Designing a nanobody against a streptococcal TetR-family regulator

The target is a TetR-family transcriptional regulator from Streptococcus, with this sequence: MTSRVYASKKVIADTFFKKLEKDNFNAITISEIVGEANLSRSTFYRYFKNKYSIVQFFIEDLLDAYLLAVDEREIEDFTSLLVIYFEFWKKNKYYLELFKRHNLLDFALDIERKKFLKVLPYSDLPWHHNSSENELFADLIVIGGVWNISLYWLENDFQLEPADLAEEIVKSLSSYKIFI

The starting binder is a 126-residue nanobody (VHH): QVQLVESGGGLVQPGGSLRLSCVASGFTDDDDDDAYDGWFRQAPGKEREGLSRIAVRFPRFTSYSDSVKGRFTISRDNAKNTVYLQMNSLKPEDTAVYYCARAILDDNARPSKTYWGQGTQVTVSS

In silico complex, binder last:
Amino acid sequence: MTSRVYASKKVIADTFFKKLEKDNFNAITISEIVGEANLSRSTFYRYFKNKYSIVQFFIEDLLDAYLLAVDEREIEDFTSLLVIYFEFWKKNKYYLELFKRHNLLDFALDIERKKFLKVLPYSDLPWHHNSSENELFADLIVIGGVWNISLYWLENDFQLEPADLAEEIVKSLSSYKIFI
Amino acid sequence: QVQLVESGGGLVQPGGSLRLSCVASGFTDDDDDDAYDGWFRQAPGKEREGLSRIAVRFPRFTSYSDSVKGRFTISRDNAKNTVYLQMNSLKPEDTAVYYCARAILDDNARPSKTYWGQGTQVTVSS
Repeated sequence: MTSRVYASKKVIADTFFKKLEKDNFNAITISEIVGEANLSRSTFYRYFKNKYSIVQFFIEDLLDAYLLAVDEREIEDFTSLLVIYFEFWKKNKYYLELFKRHNLLDFALDIERKKFLKVLPYSDLPWHHNSSENELFADLIVIGGVWNISLYWLENDFQLEPADLAEEIVKSLSSYKIFI
Repeated sequence: QVQLVESGGGLVQPGGSLRLSCVASGFTDDDDDDAYDGWFRQAPGKEREGLSRIAVRFPRFTSYSDSVKGRFTISRDNAKNTVYLQMNSLKPEDTAVYYCARAILDDNARPSKTYWGQGTQVTVSS
């Protein structure tokens, strides 16, 4: 994606998410979005199909920030990936709360799963030996389980620090009795 | 129009080192977003063997086959769209034609298209 295309999409997405702070998802119109973004309806439809495609772009852009942070720290071990992941969502808890308010949490998981399935299976994690069906389902369990833990953590006011939460998860999973 | 070109092969003594390069050209930004680069080799009379791979985008996760882990290192220069294979502690068994490849993932995170280079000969002999 070119930097000019990205900038245009970003303006639309930021405008829409600002309106979500005050207004119901269904009540916000495309005309309101483009008018406030100082863009045309034709420019909108060049980039987006509908309001859900804006949400998809916004979530993918957030997840790219997480993946870039992972890359910049040059880490690949599971515990460190979890620490960065929980640090990321704690920093961005405002958007998790918006997703919850507008019934977008299931949509966010769908996007996260698709995004991480293009990355996680191609890492050198302890359960990745050959790209088999068993590795896929382990990755899906991790993606879904870690998301569910994040929502639980949000509902409990982020009581554990990211590093402590990551350690507890790794300790829990190291109890191989869960996987027999 | 898309092209992968390997270089850096040659003759080396056992215990020696070589660095292979693979320059990618003609790929779109959308292709690169969902792509992995890899190194493979094929010795005469043997099947093609996958050695290592690296993400074209971020995070630059890497993986290695057991036969080369600890001796070979894959890396990328994103500005040059070039993938490297640093080969250390070379053995006669490493003698083969070495190929780079780029796999493009589909929406189900599976390789939908794979592009191959022409190959470069590596010979490890006294």

Residues are numbered sequentially along each chain, without an antibody numbering scheme. The site combines a largely acidic and hydrophobic stretch of the target, from Asp64 to Leu81, with a second stretch around Lys118, Val119 and Tyr122. The binder's CDR2 loop meets the first through Phe58, Pro59, Arg60 and Phe61, and also reaches the second. There it is joined by Asp34 and Tyr36 of CDR1, Leu105 and Ala109 of CDR3, and framework Lys69.

All structures and outcomes here are computed, not measured, and each effect comes from comparing predicted interfaces. Every trial mutates the best design so far, called the parent.

Trial 1 is in CDR2. As long as p.Pro59Phe is included, the binder is predicted to track the parent closely. Proline rests against target Leu67, Val70, Asp71 and Val119. Phenylalanine keeps only Asp71, adding a hydrogen bond to it from the binder's backbone. Nearby, binder Arg57 gains a salt bridge to target Asp64, while binder Arg60 loses its bridge to Asp71. The gains and losses may cancel, and proline stays.

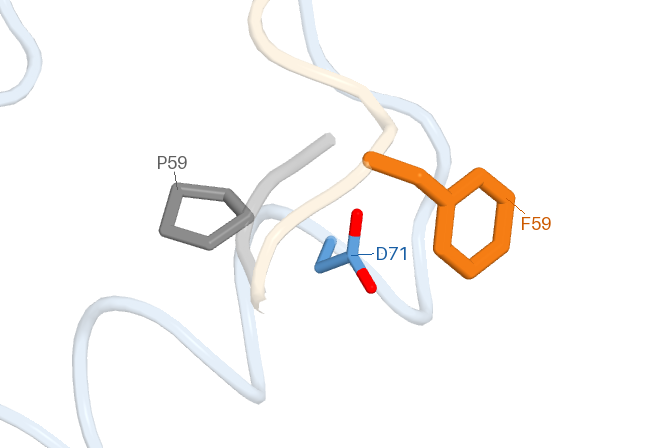
The p.Pro59Phe mutation beside target Asp71, with the old binder overlaid on the new pose, the old side chain gray, the new one orange and the target blue. Each close-up shows one of several predicted models, with close polar atoms joined by dashes; the text counts only contacts that most of the models share.

Trial 2 is p.Asp33Asn in CDR1, and the predicted outcome is essentially no change in affinity. Neither residue makes a lasting contact with the target, which probably explains why removing the charge matters so little. The parent is kept.

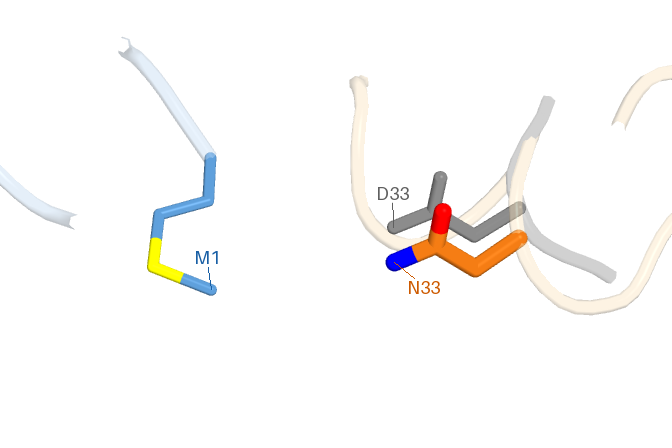
The p.Asp33Asn mutation, shown with target Met1.

In trial 3, introducing p.Thr62Ile in CDR2 is expected to lower binding. Threonine only brushes target Glu76, Tyr122 and Asp124, and isoleucine brushes Glu76 alone. A hydrophobic group may suit this polar edge poorly, though such faint contacts explain little. The mutation is dropped.

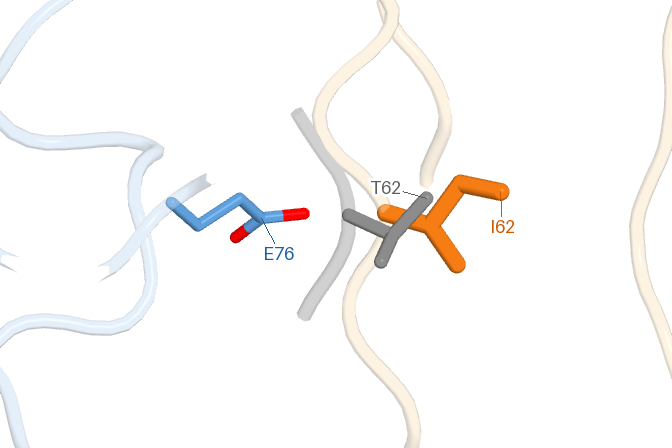
The p.Thr62Ile mutation beside target Glu76.

Under p.Thr62Asp, in trial 4, modelled affinity holds about steady. Threonine's glancing contacts give way to backbone-to-backbone hydrogen bonds with target Tyr122 and Asp124, but the new carboxylate sits near the like-charged target Glu76. Among other shifts, binder Arg57 pairs with target Asp64, and binder Tyr36 loses its hydrogen bond to the backbone of target Lys118. The exchange appears even, and threonine stays.

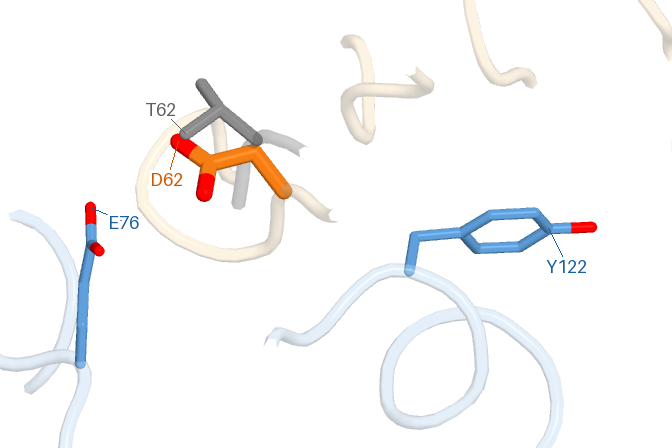
The p.Thr62Asp mutation with target Glu76 and Tyr122.

Trial 5, p.Ala109Ser in CDR3, is predicted to render the binder far less potent at binding than the parent. Alanine lies against target Leu117 and Lys118 while its backbone hydrogen-bonds to target Tyr122. With serine, no reliable pose emerges, so new contacts cannot be read. There may be too little room even for an added hydroxyl, and the mutation is discarded.

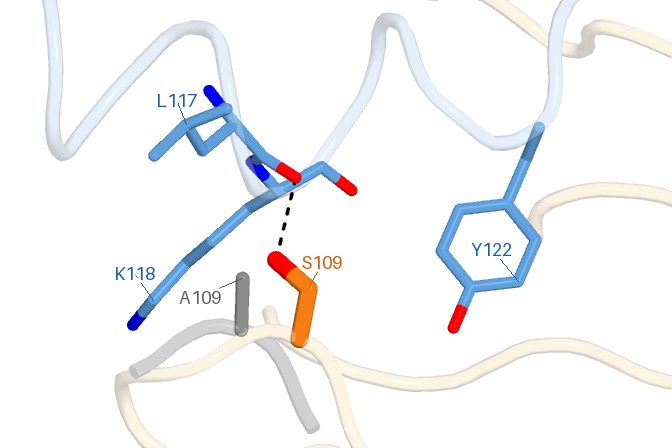
The p.Ala109Ser mutation with target Leu117, Lys118 and Tyr122.

In the p.Ala109Glu variant of trial 6, the binder's computed hold on the target is far weaker. One might expect glutamate to pair with target Lys118, but the binder can no longer be placed with confidence. The longer side chain plausibly crowds the space where alanine's methyl sits, and the parent stands.

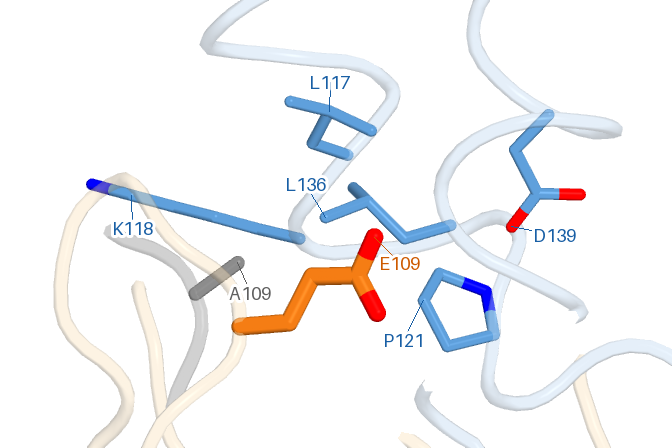
The p.Ala109Glu mutation with target Leu117, Lys118, Pro121, Leu136 and Asp139.

Trial 7 returns to CDR2. With p.Phe61His included, the binder is expected to fall far short of the parent. Phenylalanine spans both stretches of the site, touching target Val70, Glu76, Leu81, Val119, Tyr122 and Ser123. Histidine yields no dependable pose, perhaps because its smaller, polar ring matches this largely hydrophobic patch poorly. Phenylalanine stays.

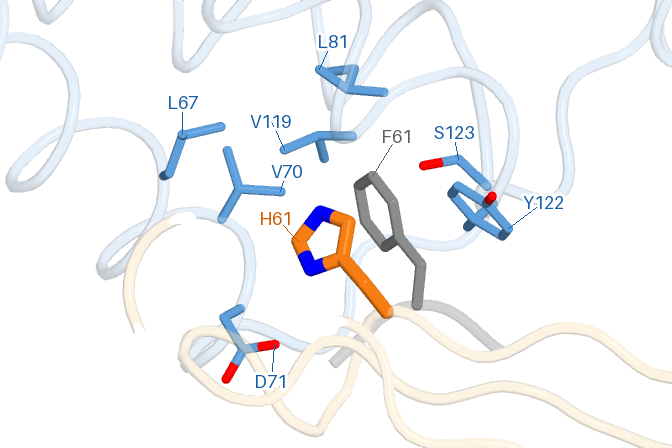
The p.Phe61His mutation among target residues including Val70, Leu81, Val119 and Tyr122.

Trial 8 is p.Ala109Gly, and the predicted outcome is a gain of affinity. Glycine gives up alanine's packing against target Leu117 and Lys118 but keeps the backbone hydrogen bond to Tyr122. Lost contacts alone cannot explain a gain. Having no side chain may let the loop settle closer or adopt a less strained shape. This design becomes the parent.

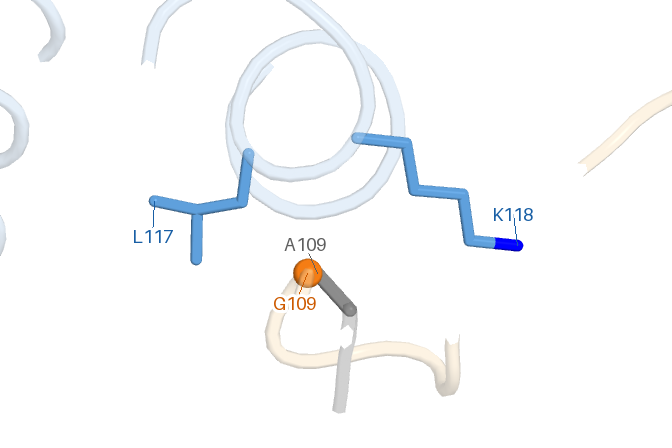
The p.Ala109Gly mutation with target Leu117 and Lys118.

In trial 9, introducing p.Arg53Ser in CDR2 is predicted to leave binding about intact. Arginine hydrogen-bonds to the backbone of target Pro121 and leans on target Tyr122, whereas serine has no steady partner. Binder Asp29 gains a hydrogen bond to the backbone of target Met1. Arginine's contacts therefore seem dispensable or easily offset, but the parent is unchanged.

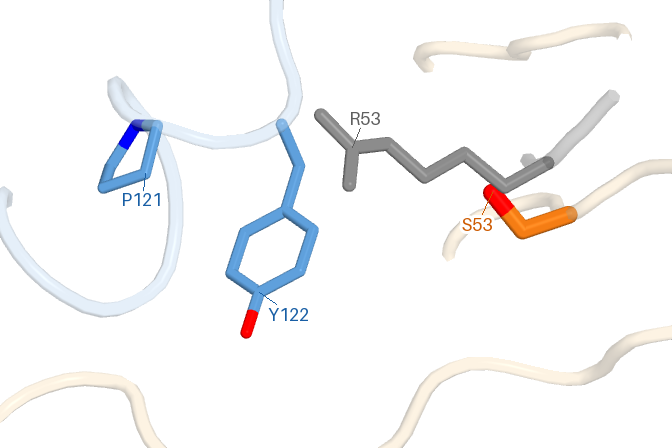
The p.Arg53Ser mutation with target Pro121 and Tyr122.

Trial 10, p.Gly109Ile, is expected to make the design bind far more weakly than the parent. Glycine's backbone bonds to target Tyr122, while isoleucine leaves the pose uncertain. Polar, charged and hydrophobic residues larger than alanine have now all fared badly here, which points to size as the likely limit. Glycine stays.

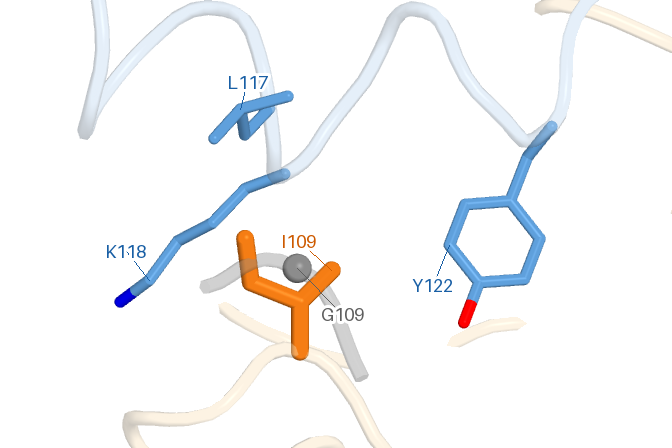
The p.Gly109Ile mutation with target Leu117, Lys118 and Tyr122.

In the p.Phe61Arg variant of trial 11, the modelled hold on the target is weaker. Arginine finds a hydrogen bond to the backbone of target Ile75, but of phenylalanine's packing partners it retains only Val119. Binder Pro59 also loses touch with target Val70 and Asp71. The polar bond apparently cannot repay the lost packing, and the mutation is dropped.

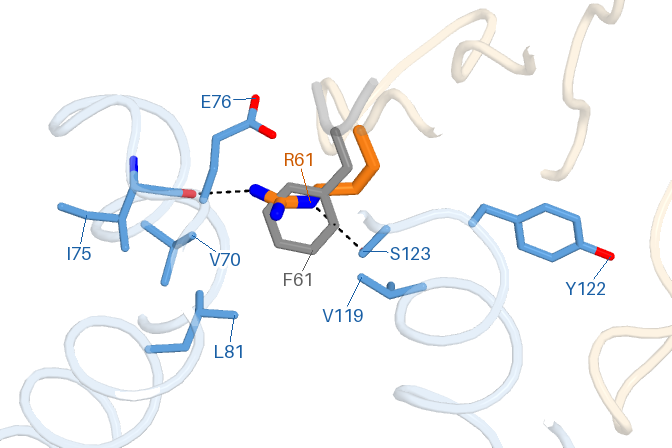
The p.Phe61Arg mutation among target residues including Val70, Ile75, Leu81 and Val119.

Trial 12 moves to CDR3. As long as it carries p.Leu105Phe, the binder is predicted to underperform the parent by a wide margin. Leucine nestles against target Lys118 and Tyr122, and phenylalanine gives no trustworthy pose. Both are hydrophobic, so the ring's bulk or shape is the likelier problem. Leucine stays.

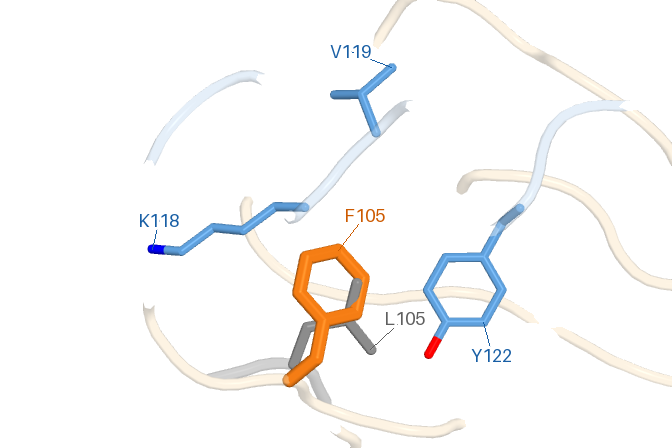
The p.Leu105Phe mutation with target Lys118, Val119 and Tyr122.

In trial 13, introducing p.Pro59Leu sharply lowers computed binding. Proline touches target Leu67, Val70, Asp71 and Val119, while the leucine variant cannot be positioned reliably. Since phenylalanine is tolerated in trial 1, neither bulk nor the loss of proline's rigidity is a sufficient explanation. The cause remains unclear, and the parent is kept.

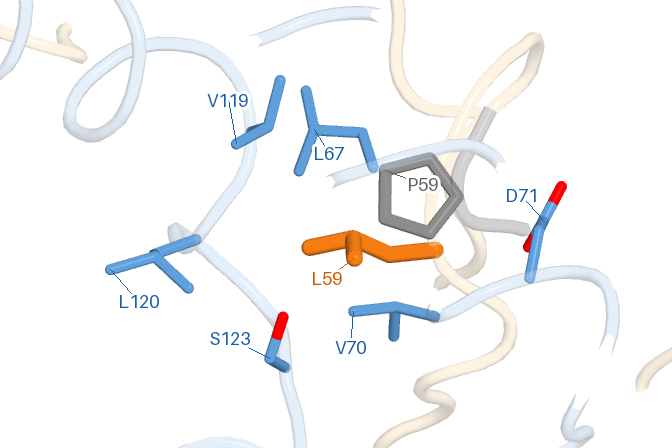
The p.Pro59Leu mutation among target residues including Leu67, Val70, Asp71 and Val119.

Under p.Pro59Val, in trial 14, predicted affinity stays roughly level. Valine trades proline's packing for a backbone hydrogen bond to target Asp71. As in trial 1, binder Arg57 gains a salt bridge to target Asp64 and binder Arg60 loses its bridge to Asp71. The loop seems to have an alternative arrangement of similar merit, and proline is retained.

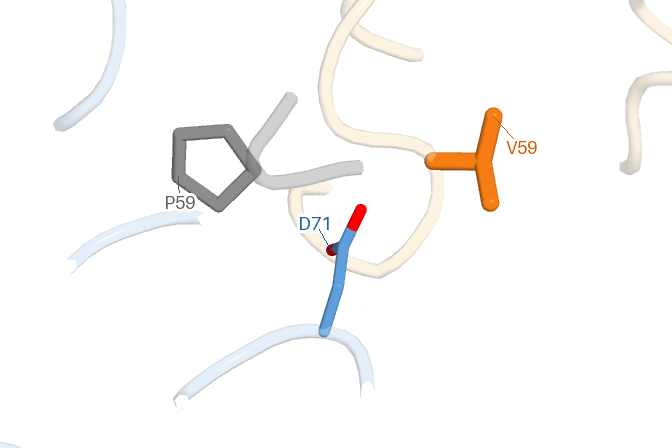
The p.Pro59Val mutation beside target Asp71, with the old binder overlaid on the new pose.

Trial 15, p.Phe58Tyr in CDR2, is predicted to render the binder far more potent at binding than the parent. The ring still lies against target Leu67, Leu68 and Asp71 and now reaches Val119. Packing against target Asp64 gives way to hydrogen bonds with both Asp64 and Lys115, so the added hydroxyl probably ties the two stretches together. Binder Arg57 also gains a salt bridge to Asp64, and binder Thr62 pairs its backbone with that of target Asp124, although binder Pro59 loses most of its packing. This design becomes the parent.

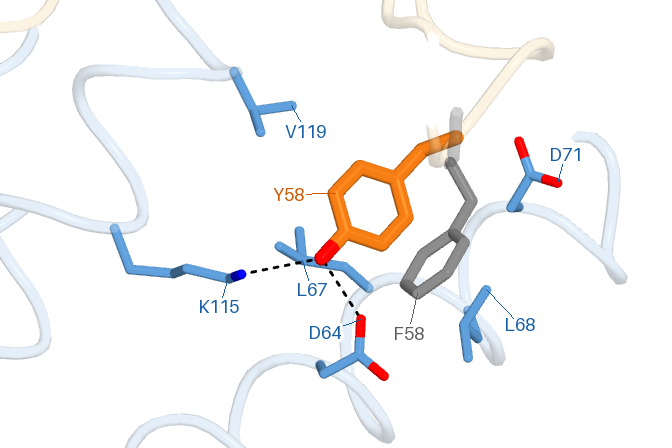
The p.Phe58Tyr mutation with target Asp64, Leu67, Leu68, Asp71, Lys115 and Val119.

In the p.Phe61Leu variant of trial 16, the expected hold on the target is much weaker. In this parent, phenylalanine sits against target Leu67, Val70, Asp71 and Val119. Leucine merely grazes the patch, and binder Tyr58 loses its hydrogen bond to target Lys115. Hydrophobicity without the ring's reach seems insufficient, and the mutation is discarded.

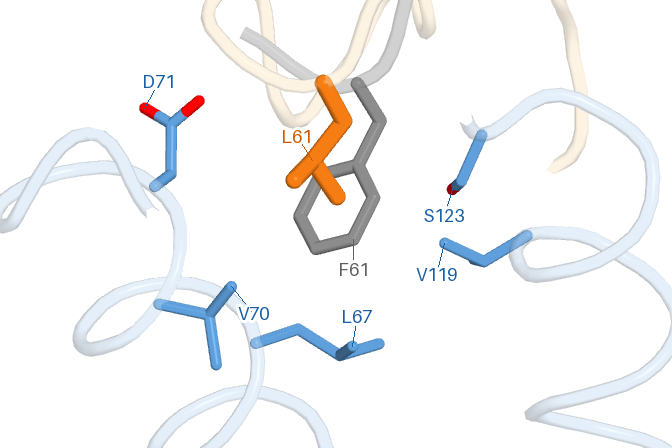
The p.Phe61Leu mutation with target Leu67, Val70, Asp71, Val119 and Ser123.

With p.Phe61Tyr included, in trial 17, the binder is predicted to trail far behind the parent. Tyrosine keeps the packing against target Val70, Asp71 and Val119 and hydrogen-bonds to the backbone of Leu67. However, binder Tyr58 loses contact with Asp71, and binder Thr62 loses its backbone bond to target Asp124. Accommodating the hydroxyl may displace these neighbours. Phenylalanine stays.

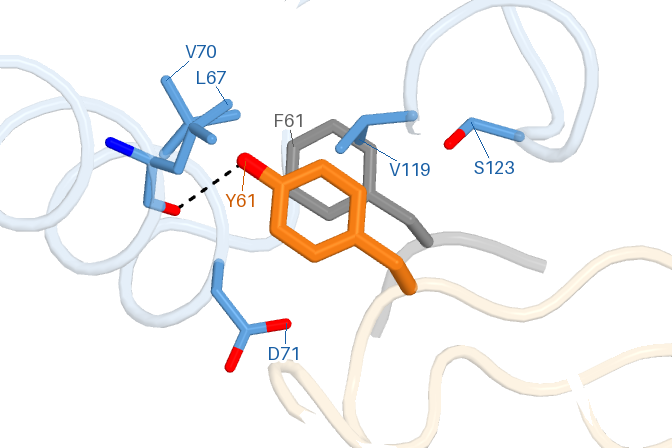
The p.Phe61Tyr mutation with target Leu67, Val70, Asp71, Val119 and Ser123.

Trial 18 is p.Ala55Ile in CDR2, and the predicted outcome is a gain of affinity. Alanine makes no consistent contact, whereas isoleucine reaches target Val119 and Tyr122. The larger hydrophobic side chain probably fills a gap over this nonpolar surface. The mutation is carried forward.

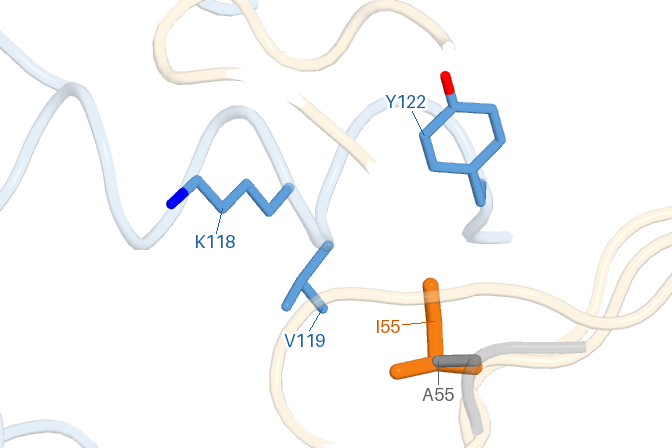
The p.Ala55Ile mutation with target Lys118, Val119 and Tyr122.

The best design overall combines p.Ala55Ile, p.Phe58Tyr and p.Ala109Gly. Its interface is modelled with confidence, and it is predicted to bind far better than the starting nanobody.

Its sequence is: QVQLVESGGGLVQPGGSLRLSCVASGFTDDDDDDAYDGWFRQAPGKEREGLSRIIVRYPRFTSYSDSVKGRFTISRDNAKNTVYLQMNSLKPEDTAVYYCARAILDDNGRPSKTYWGQGTQVTVSS

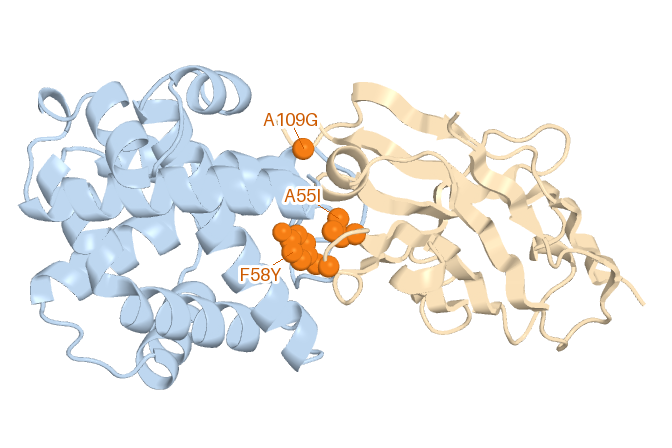
The whole final complex, with the target pale blue, the binder pale orange and the side chains that differ from the start as orange spheres.

For this target, the predictions favor a binder whose CDR2 spans both stretches of the site. They favor tyrosine at binder position 58, where a hydroxyl can meet target Asp64 and Lys115, and isoleucine at 55, against target Val119 and Tyr122. At binder position 61 they favor phenylalanine's plain aromatic ring over every smaller, polar or charged replacement tried. In CDR3 they prefer leucine to phenylalanine at 105, beside target Lys118 and Tyr122, and glycine at 109, where the backbone makes the contact.

The predictions argue against anything larger than alanine at binder position 109, against isoleucine at 62 and against leucine at 59, while tolerating the mutations tried at 33 and 53. They favor an added hydroxyl only where it appears to fit the surrounding interface, as at binder position 58 but not at 61.